The target is the twitching motility protein PilT, or possibly one domain of it, and the binder is a 118-residue nanobody.

Target sequence: MVQILAGEKGVGKTKRLIAMANEASKEAKGCVVFIDDDNSRMYDLHYSVRFVDTPKFIMESPQVFKGFVCGILSQNNDIEKVYIDGLNYIMEKINNSEFTEFICQLNDISKETETDFTMIISRKQEELPSEIHPYIIS

Starting nanobody: EVQLQASGGGLVQPGGSLRLSCAASGIIVSKVIMSWYRQAPGKQREVVATITSQGQTYYQDSVEGRFTISRDMAKNTVYLQMNSLKPEDTAVYFCNALTVRKGAKEYWGQGTQVTVSS

Structure prediction before any mutation:
Amino acid sequence: MVQILAGEKGVGKTKRLIAMANEASKEAKGCVVFIDDDNSRMYDLHYSVRFVDTPKFIMESPQVFKGFVCGILSQNNDIEKVYIDGLNYIMEKINNSEFTEFICQLNDISKETETDFTMIISRKQEELPSEIHPYIIS
Amino acid sequence: EVQLQASGGGLVQPGGSLRLSCAASGIIVSKVIMSWYRQAPGKQREVVATITSQGQTYYQDSVEGRFTISRDMAKNTVYLQMNSLKPEDTAVYFCNALTVRKGAKEYWGQGTQVTVSS
């Protein structure tokens, strides 16, 4: 499934995502992956969580990022949960229609690979398309 | 069937203290992620403090050192001890429970009002 932590910067989403990843790593039978563009996150993650750093060229478009995620999944069939922060650079470049398509594509990947995605989107819920509101959690 | 009952809010002077309580039923507080949120008028709801099933704690920067999240497993209750309260802490405070098994599932309590004013 796909889930979204939505809200402006500074409302505690990053620490919540880290708490979720650490909790999941304790209960997961497969691999838990945390994707971010800030390496300092590694020090707050449980050692069993695989941290993946994203260089800026991966964050240029949703299609490049989607290909990056598919590459990670193709190398490790044991990945069951993926937690994603650092999408602001992509989100600044796309409109609501492109964002909805991106979420729908990730949802299709989630169903095909049986992988759960949880991601931070640094926008208020009311600023997001209504089509993606069912994916939003706090 | 899951119920979260938040209480302990009130009116206090700046520098005062309050302890919020969240009594849970239908879940076990030591098996889920428990959080306190707050929402001030005209602002987004924000995470204030979190305690994981293993007892790890996380705090919003503005409250770290002043607020303490804890739990009593025998009472199935989570607390937020709020010290050195400031007018900026004025908000409705909510208790939240989150599971991560088979996707995240979230449960909310009703809010309790905290007002800090001279």
């Amino acid at each position: 499934m796909v889930q979204i932590l939505a809200g402006e910067k500074g409302v505690g989403k990053t620490k919540r995502l880290i708490a979720m990843a650490n909790e999941a790593s304790k209960e997961a039978k497969g691999c838990v992956v945390f994707i971010d563009d800030d390496n300092s996150r590694m020090y707050d993650l449980h050692y069993s969580v695989r941290f993946v750093d994203t260089p800026k060229f991966i964050m240029e478009s949703p299609q490049v990022f989607k290909g990056f995620v598919c590459g990670i999944l193709s190398q490790n069939n044991d990945i069951e949960k993926v937690y994603i922060d650092g999408l602001n650079y992509i989100m600044e470049k796309i409109n609501n229609s492109e964002f909805t398509e991106f979420i729908c594509q990730l949802n299709d990947i989630s169903k095909e690979t049986e992988t759960d995605f949880t991601m931070i989107i640094s926008r208020k819920q009311e600023e997001l398309p209504s089509e993606i509101h069912p994916y939003i959690i706090s | 069937e899951v119920q979260l009952q938040a209480s302990g809010g009130g009116l206090v002077q700046p520098g005062g203290s309050l302890r919020l309580s969240c009594a849970a039923s239908g879940i076990i507080v030591s098996k889920v992620i428990m959080s306190w949120y707050r929402q001030a008028p005209g602002k987004q709801r924000e995470v204030v403090a979190t305690i994981t099933s293993q007892g790890q704690t996380y705090y919003q920067d503005s409250v770290e050192g002043r607020f303490t999240i804890s739990r009593d497993m025998a009472k199935n209750t989570v607390y937020l001890q709020m010290n050195s309260l400031k007018p900026e802490d004025t908000a409705v405070y909510f208790c939240n429970a989150l599971t991560v098994r088979k996707g995240a599932k979230e449960y909310w309590g009703q809010g309790t009002q905290v007002t800090v004013s001279s």

The site centers on a helical stretch of the target from K15 to E27, with nearby strands and loops. Numbering runs sequentially along each chain and follows no antibody scheme. All structures and effects on binding are computed predictions, not measurements. Each candidate is made from the running best and compared with it.

Q: Is I33V in the binder's CDR1 worth making?

A: Probably not; binding is predicted to fall. Neither version can be placed reliably on the target, so contacts cannot explain the drop. The starting design remains the running best.

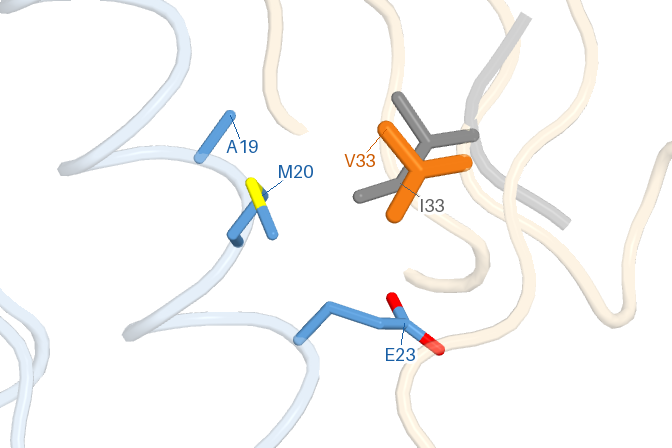
I33V with target A19, M20 and E23; close-ups show the old side chain in gray, the new in orange and target residues in blue. These views use one predicted model apiece and draw its polar contacts as dashes; a bond that most other predictions lack is treated as absent in the text.

Q: Does Y58L in CDR2 raise binding?

A: It is predicted to, and the edit is kept. The binder now takes a definite position, with L58 against target K15, I18, A19 and D44. Leucine probably suits the nonpolar patch formed by I18, A19 and the carbon chain of K15.

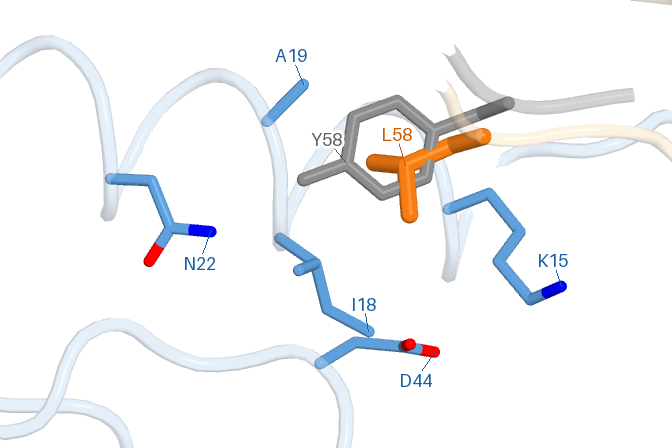
Y58L with target K15, I18, A19, N22 and D44.

Q: Should L58R with G103N in CDR3 be avoided?

A: Yes, predicted binding drops sharply, and both edits are discarded. Binder G103 only grazes target M1 and D116, while L58 covers the nonpolar patch; after the edits, no reliable placement remains. Arginine may be unwelcome beside the positive target K15, though neither edit is tested alone.

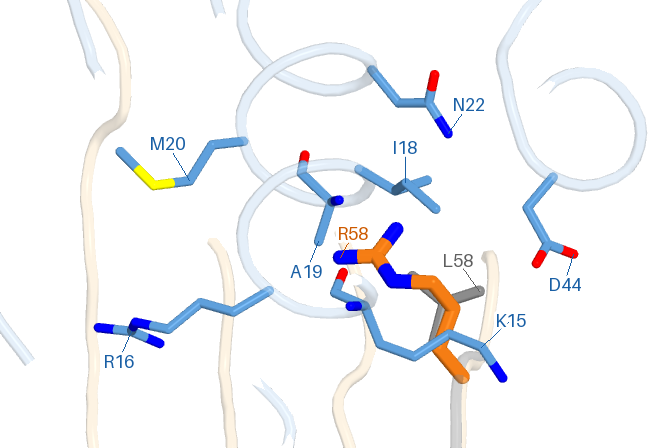
L58R, overlaid on the earlier pose, with target K15, I18, A19, D44 and their neighbors.

Q: Is it worth combining I33P with V100A in CDR3?

A: Probably not; a large loss of binding is expected, so neither stays. Binder I33 rests on target A19, M20 and E23, and binder V100 on M20, E23 and A24, whereas the candidate has no settled position. Proline could distort the backbone, and alanine offers less nonpolar surface.

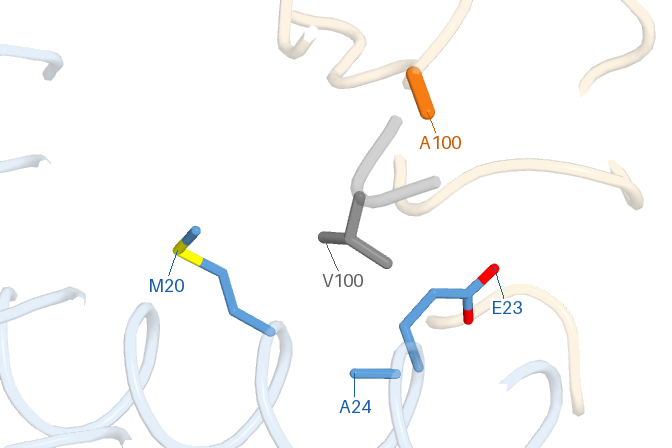
V100A, overlaid on the earlier pose, with target M20, E23 and A24.

Q: Does Q54Y in CDR2 strengthen binding?

A: It does in the prediction, and Y54 joins the running best. Glutamine touches target K26, while tyrosine reaches N22 too. The broad ring plausibly covers more of the helix, although binder I33 loses contact with target A19.

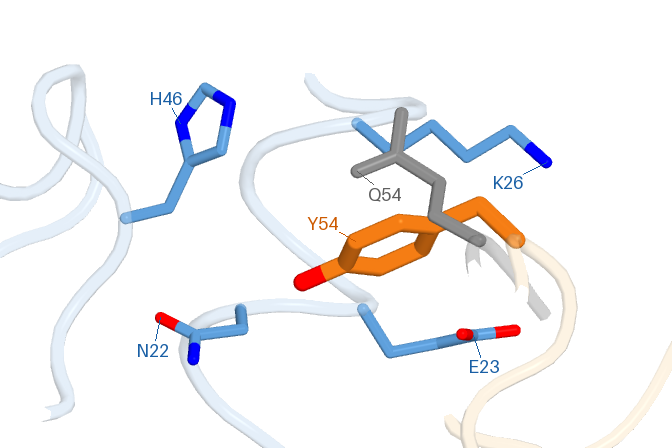
Q54Y with target N22, E23, K26 and H46.

Q: Should T52I in CDR2 with K102G in CDR3 be avoided?

A: No, the pair boosts predicted binding, and both carry forward. Binder I52 keeps threonine's contact with target A19 and adds N22. Binder K102 only brushes target M1, and glycine makes no lasting contact. Extra nonpolar packing may explain the gain, but either edit could contribute.

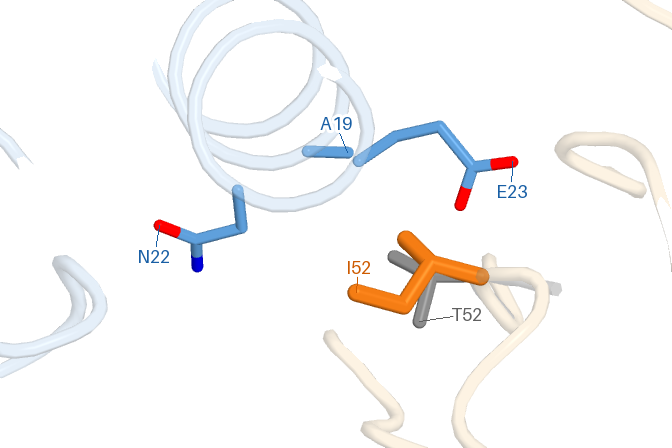
T52I with target A19, N22 and E23.

Q: Is K31R in CDR1 worthwhile?

A: Not for binding; little change is expected, and K31 stays. Both positive side chains merely skim target E23 and E27, apparently too loosely for the swap to matter.

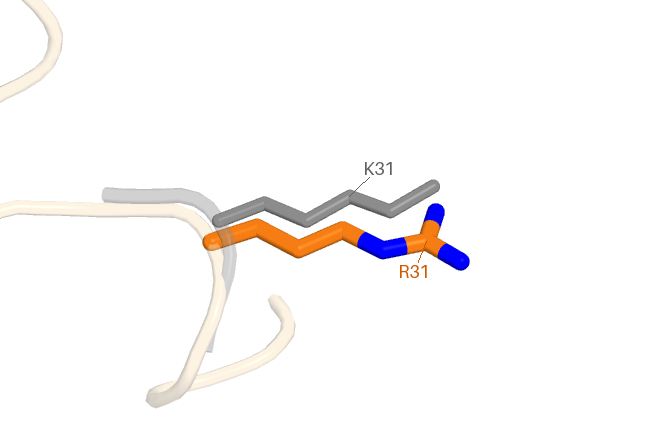
K31R, with no target residue near enough to draw.

Q: Does L58V improve binding?

A: It doesn't; it lowers modelled binding, so leucine remains. Valine still touches target K15 but loses I18, A19 and D44, and binder Q56 loses its hydrogen bond to the target D44 backbone. Valine seems too short to span the patch.

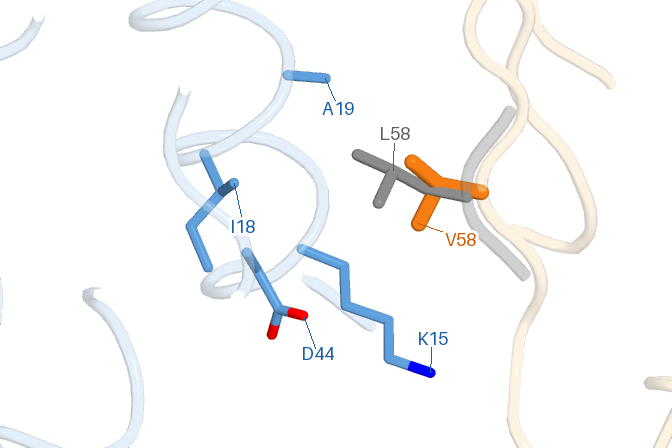
L58V with target K15, I18, A19 and D44.

Q: Should Y54F with N96L in CDR3 be avoided?

A: Yes, computed binding falls steeply, and the pair is dropped. Binder residue 54 leaves target K26 for C31, V33, R50, N76 and I79, suggesting that the binder has moved. Binder N96 hydrogen-bonds to target R16, which a leucine side chain cannot do, and binder R101 loses its salt bridge to target E27. Each edit removes a polar group, and their effects cannot be separated.

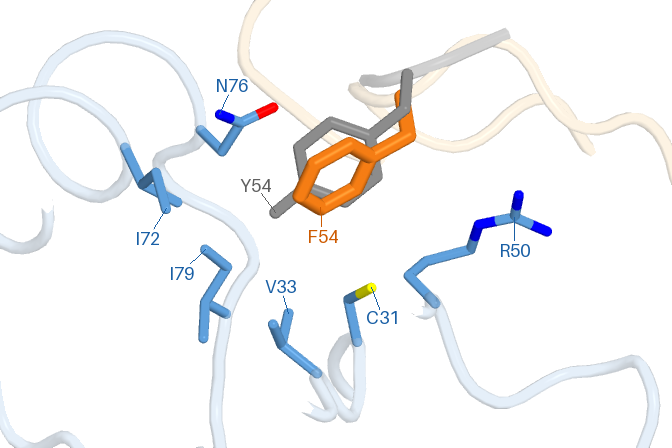
Y54F, with the old binder overlaid on the new pose, beside target C31, V33, R50, I72, N76 and I79.

Q: Is L58E with E106Q in CDR3 worth it?

A: Probably not; weaker binding is predicted, and neither is kept. Binder E58 trades leucine's packing for a salt bridge to target K15, but sits near the like-charged D44. Binder Q106 hydrogen-bonds to target R16 and the I137 backbone, giving up glutamate's salt bridge to R16 and hydrogen bonds to S138. Binder I52 and Q56 also lose contacts. Either change of charge could be responsible.

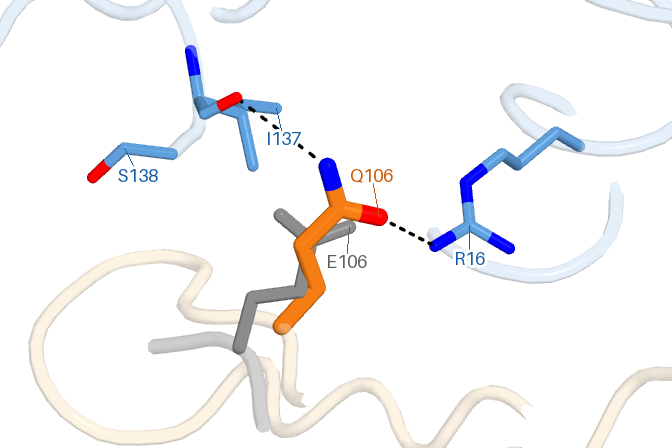
E106Q with target R16, I137 and S138.

Q: Does S53T in CDR2 with G103E raise binding?

A: It doesn't; predicted binding declines, and both are set aside. Binder T53 keeps serine's hydrogen bonds to target E23 and adds packing there, while binder E103 presses on target M1, which glycine only grazes. However, binder L58 loses target K15, and binder V100 loses M20 and A24. The added bulk may nudge the binder away from these contacts.

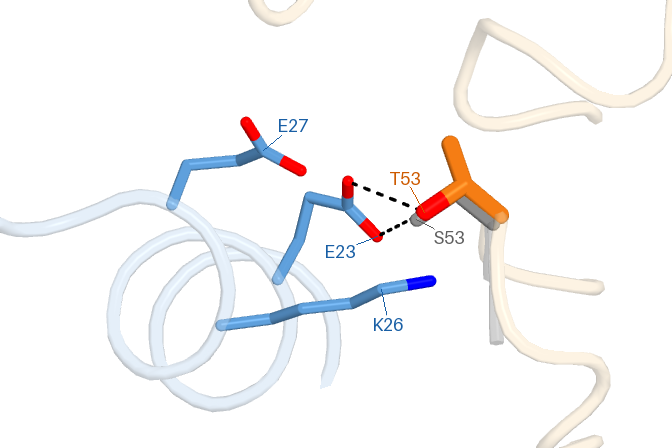
S53T with target E23, K26 and E27.

Q: Should I33F be avoided?

A: Yes, expected binding drops greatly, so I33 stays. Isoleucine fits against target M20 and E23, but with phenylalanine the binder's placement becomes uncertain. Since the smaller valine also fares worse, this spot probably depends on isoleucine's size and shape.

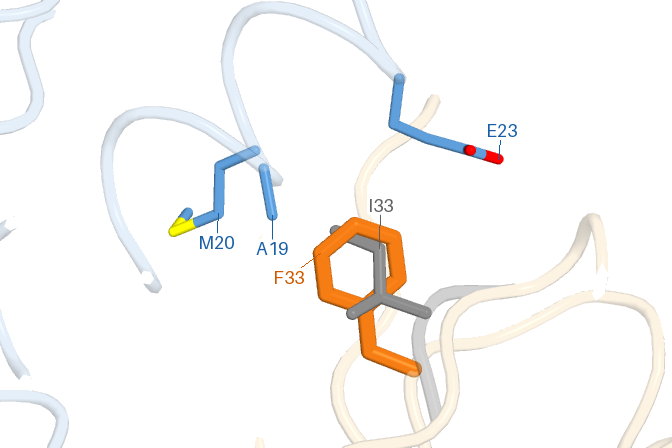
I33F with target A19, M20 and E23.

Q: Is G103S worth adding?

A: Not for binding, which is predicted to stay about level; G103 remains. Glycine lightly touches target M1 and Q3. Serine sits more firmly on M1, but binder Q44 loses its packing against target E8, perhaps offsetting that.

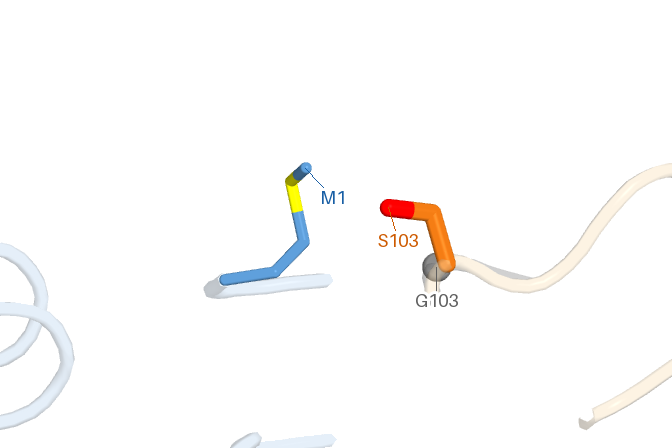
G103S with target M1.

Q: Does S35R in CDR1 increase binding?

A: It doesn't; modelled binding is much lower, and serine is retained. Serine lies at the edge of target R16, whereas arginine hydrogen-bonds to the target K29 backbone in a different binding arrangement. A long, positive side chain probably cannot fit beside R16.

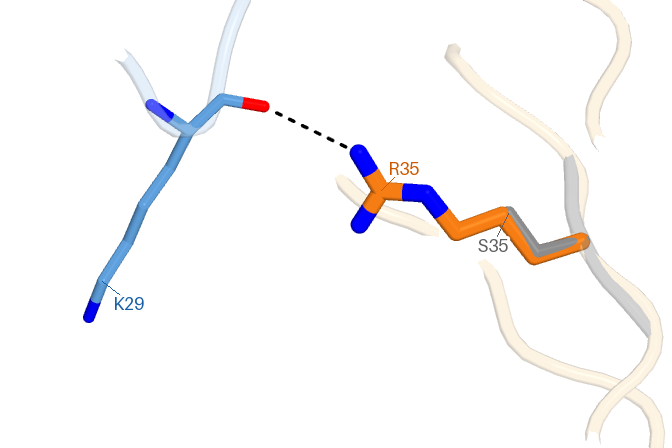
S35R, with the old binder overlaid on the new pose, beside target K29.

Q: Should L58F be avoided?

A: No, it improves predicted binding and enters the running best. Phenylalanine keeps leucine's contacts with target K15, I18 and A19 but not D44. The contacts alone do not explain the gain, though the ring may cover the nonpolar patch more fully.

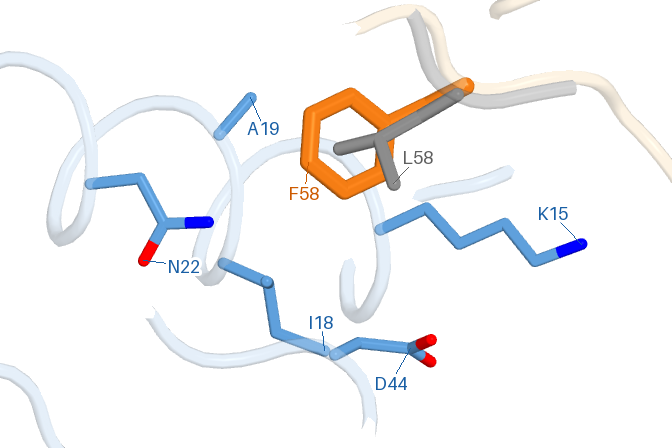
L58F with target K15, I18, A19, N22 and D44.

Q: Is F58H worth making?

A: Probably not; binding is predicted to fall a long way, and F58 stays. The packing on target K15, I18 and A19 gives way to no dependable placement. Histidine, like the original tyrosine, carries polar atoms, which suggests that a ring suits this patch only when it is nonpolar.

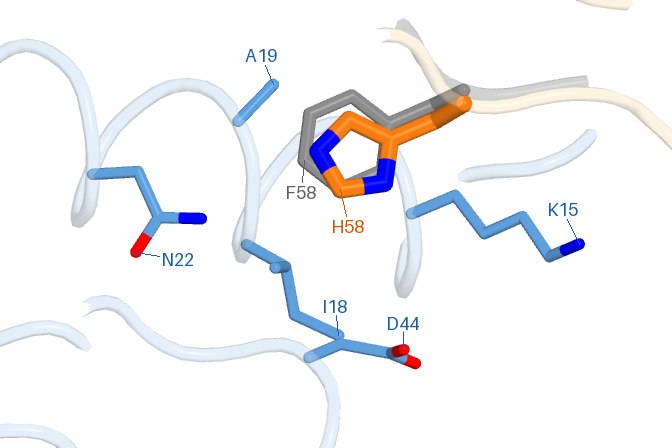
F58H with target K15, I18, A19, N22 and D44.

The overall best carries T52I, Q54Y, Y58F and K102G. Its predicted binding is far better than that of the start, and its interface is modelled with confidence.

Final nanobody: EVQLQASGGGLVQPGGSLRLSCAASGIIVSKVIMSWYRQAPGKQREVVATIISYGQTFYQDSVEGRFTISRDMAKNTVYLQMNSLKPEDTAVYFCNALTVRGGAKEYWGQGTQVTVSS

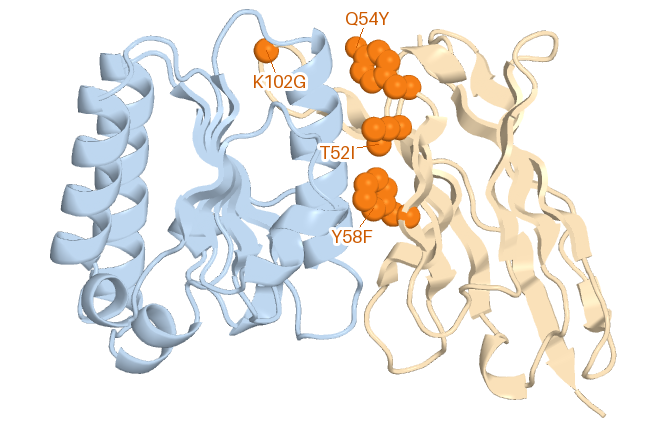
The final complex, with the target in pale blue, the binder in pale orange and side chains that differ from the start as orange spheres.

The predictions favor a binder that lays well-fitted side chains along the target helix. Binder position 58 does best with a large nonpolar residue, phenylalanine ahead of leucine, against target K15, I18 and A19. Binder I33, L98 and V100 gather around target M20, binder I52 covers A19 and N22, and binder Y54 rests on K26.

Polar partners surround this core. Binder E106, N96 and Y37 engage target R16, binder D61 pairs with K15, and binder S53 and Q56 hydrogen-bond to E23 and N22, respectively. The binder's framework also meets the target's loops, with Q44 at E8, V47 at V11 and W108 at S138.

The predictions disfavor short or polar residues at binder position 58, resizing I33, and arginine at 35. Charge at 58 and replacement of N96, V100 or E106 also look risky, though that evidence comes only from paired edits. Modest swaps at the peripheral positions 31 and 103 offer no expected gain.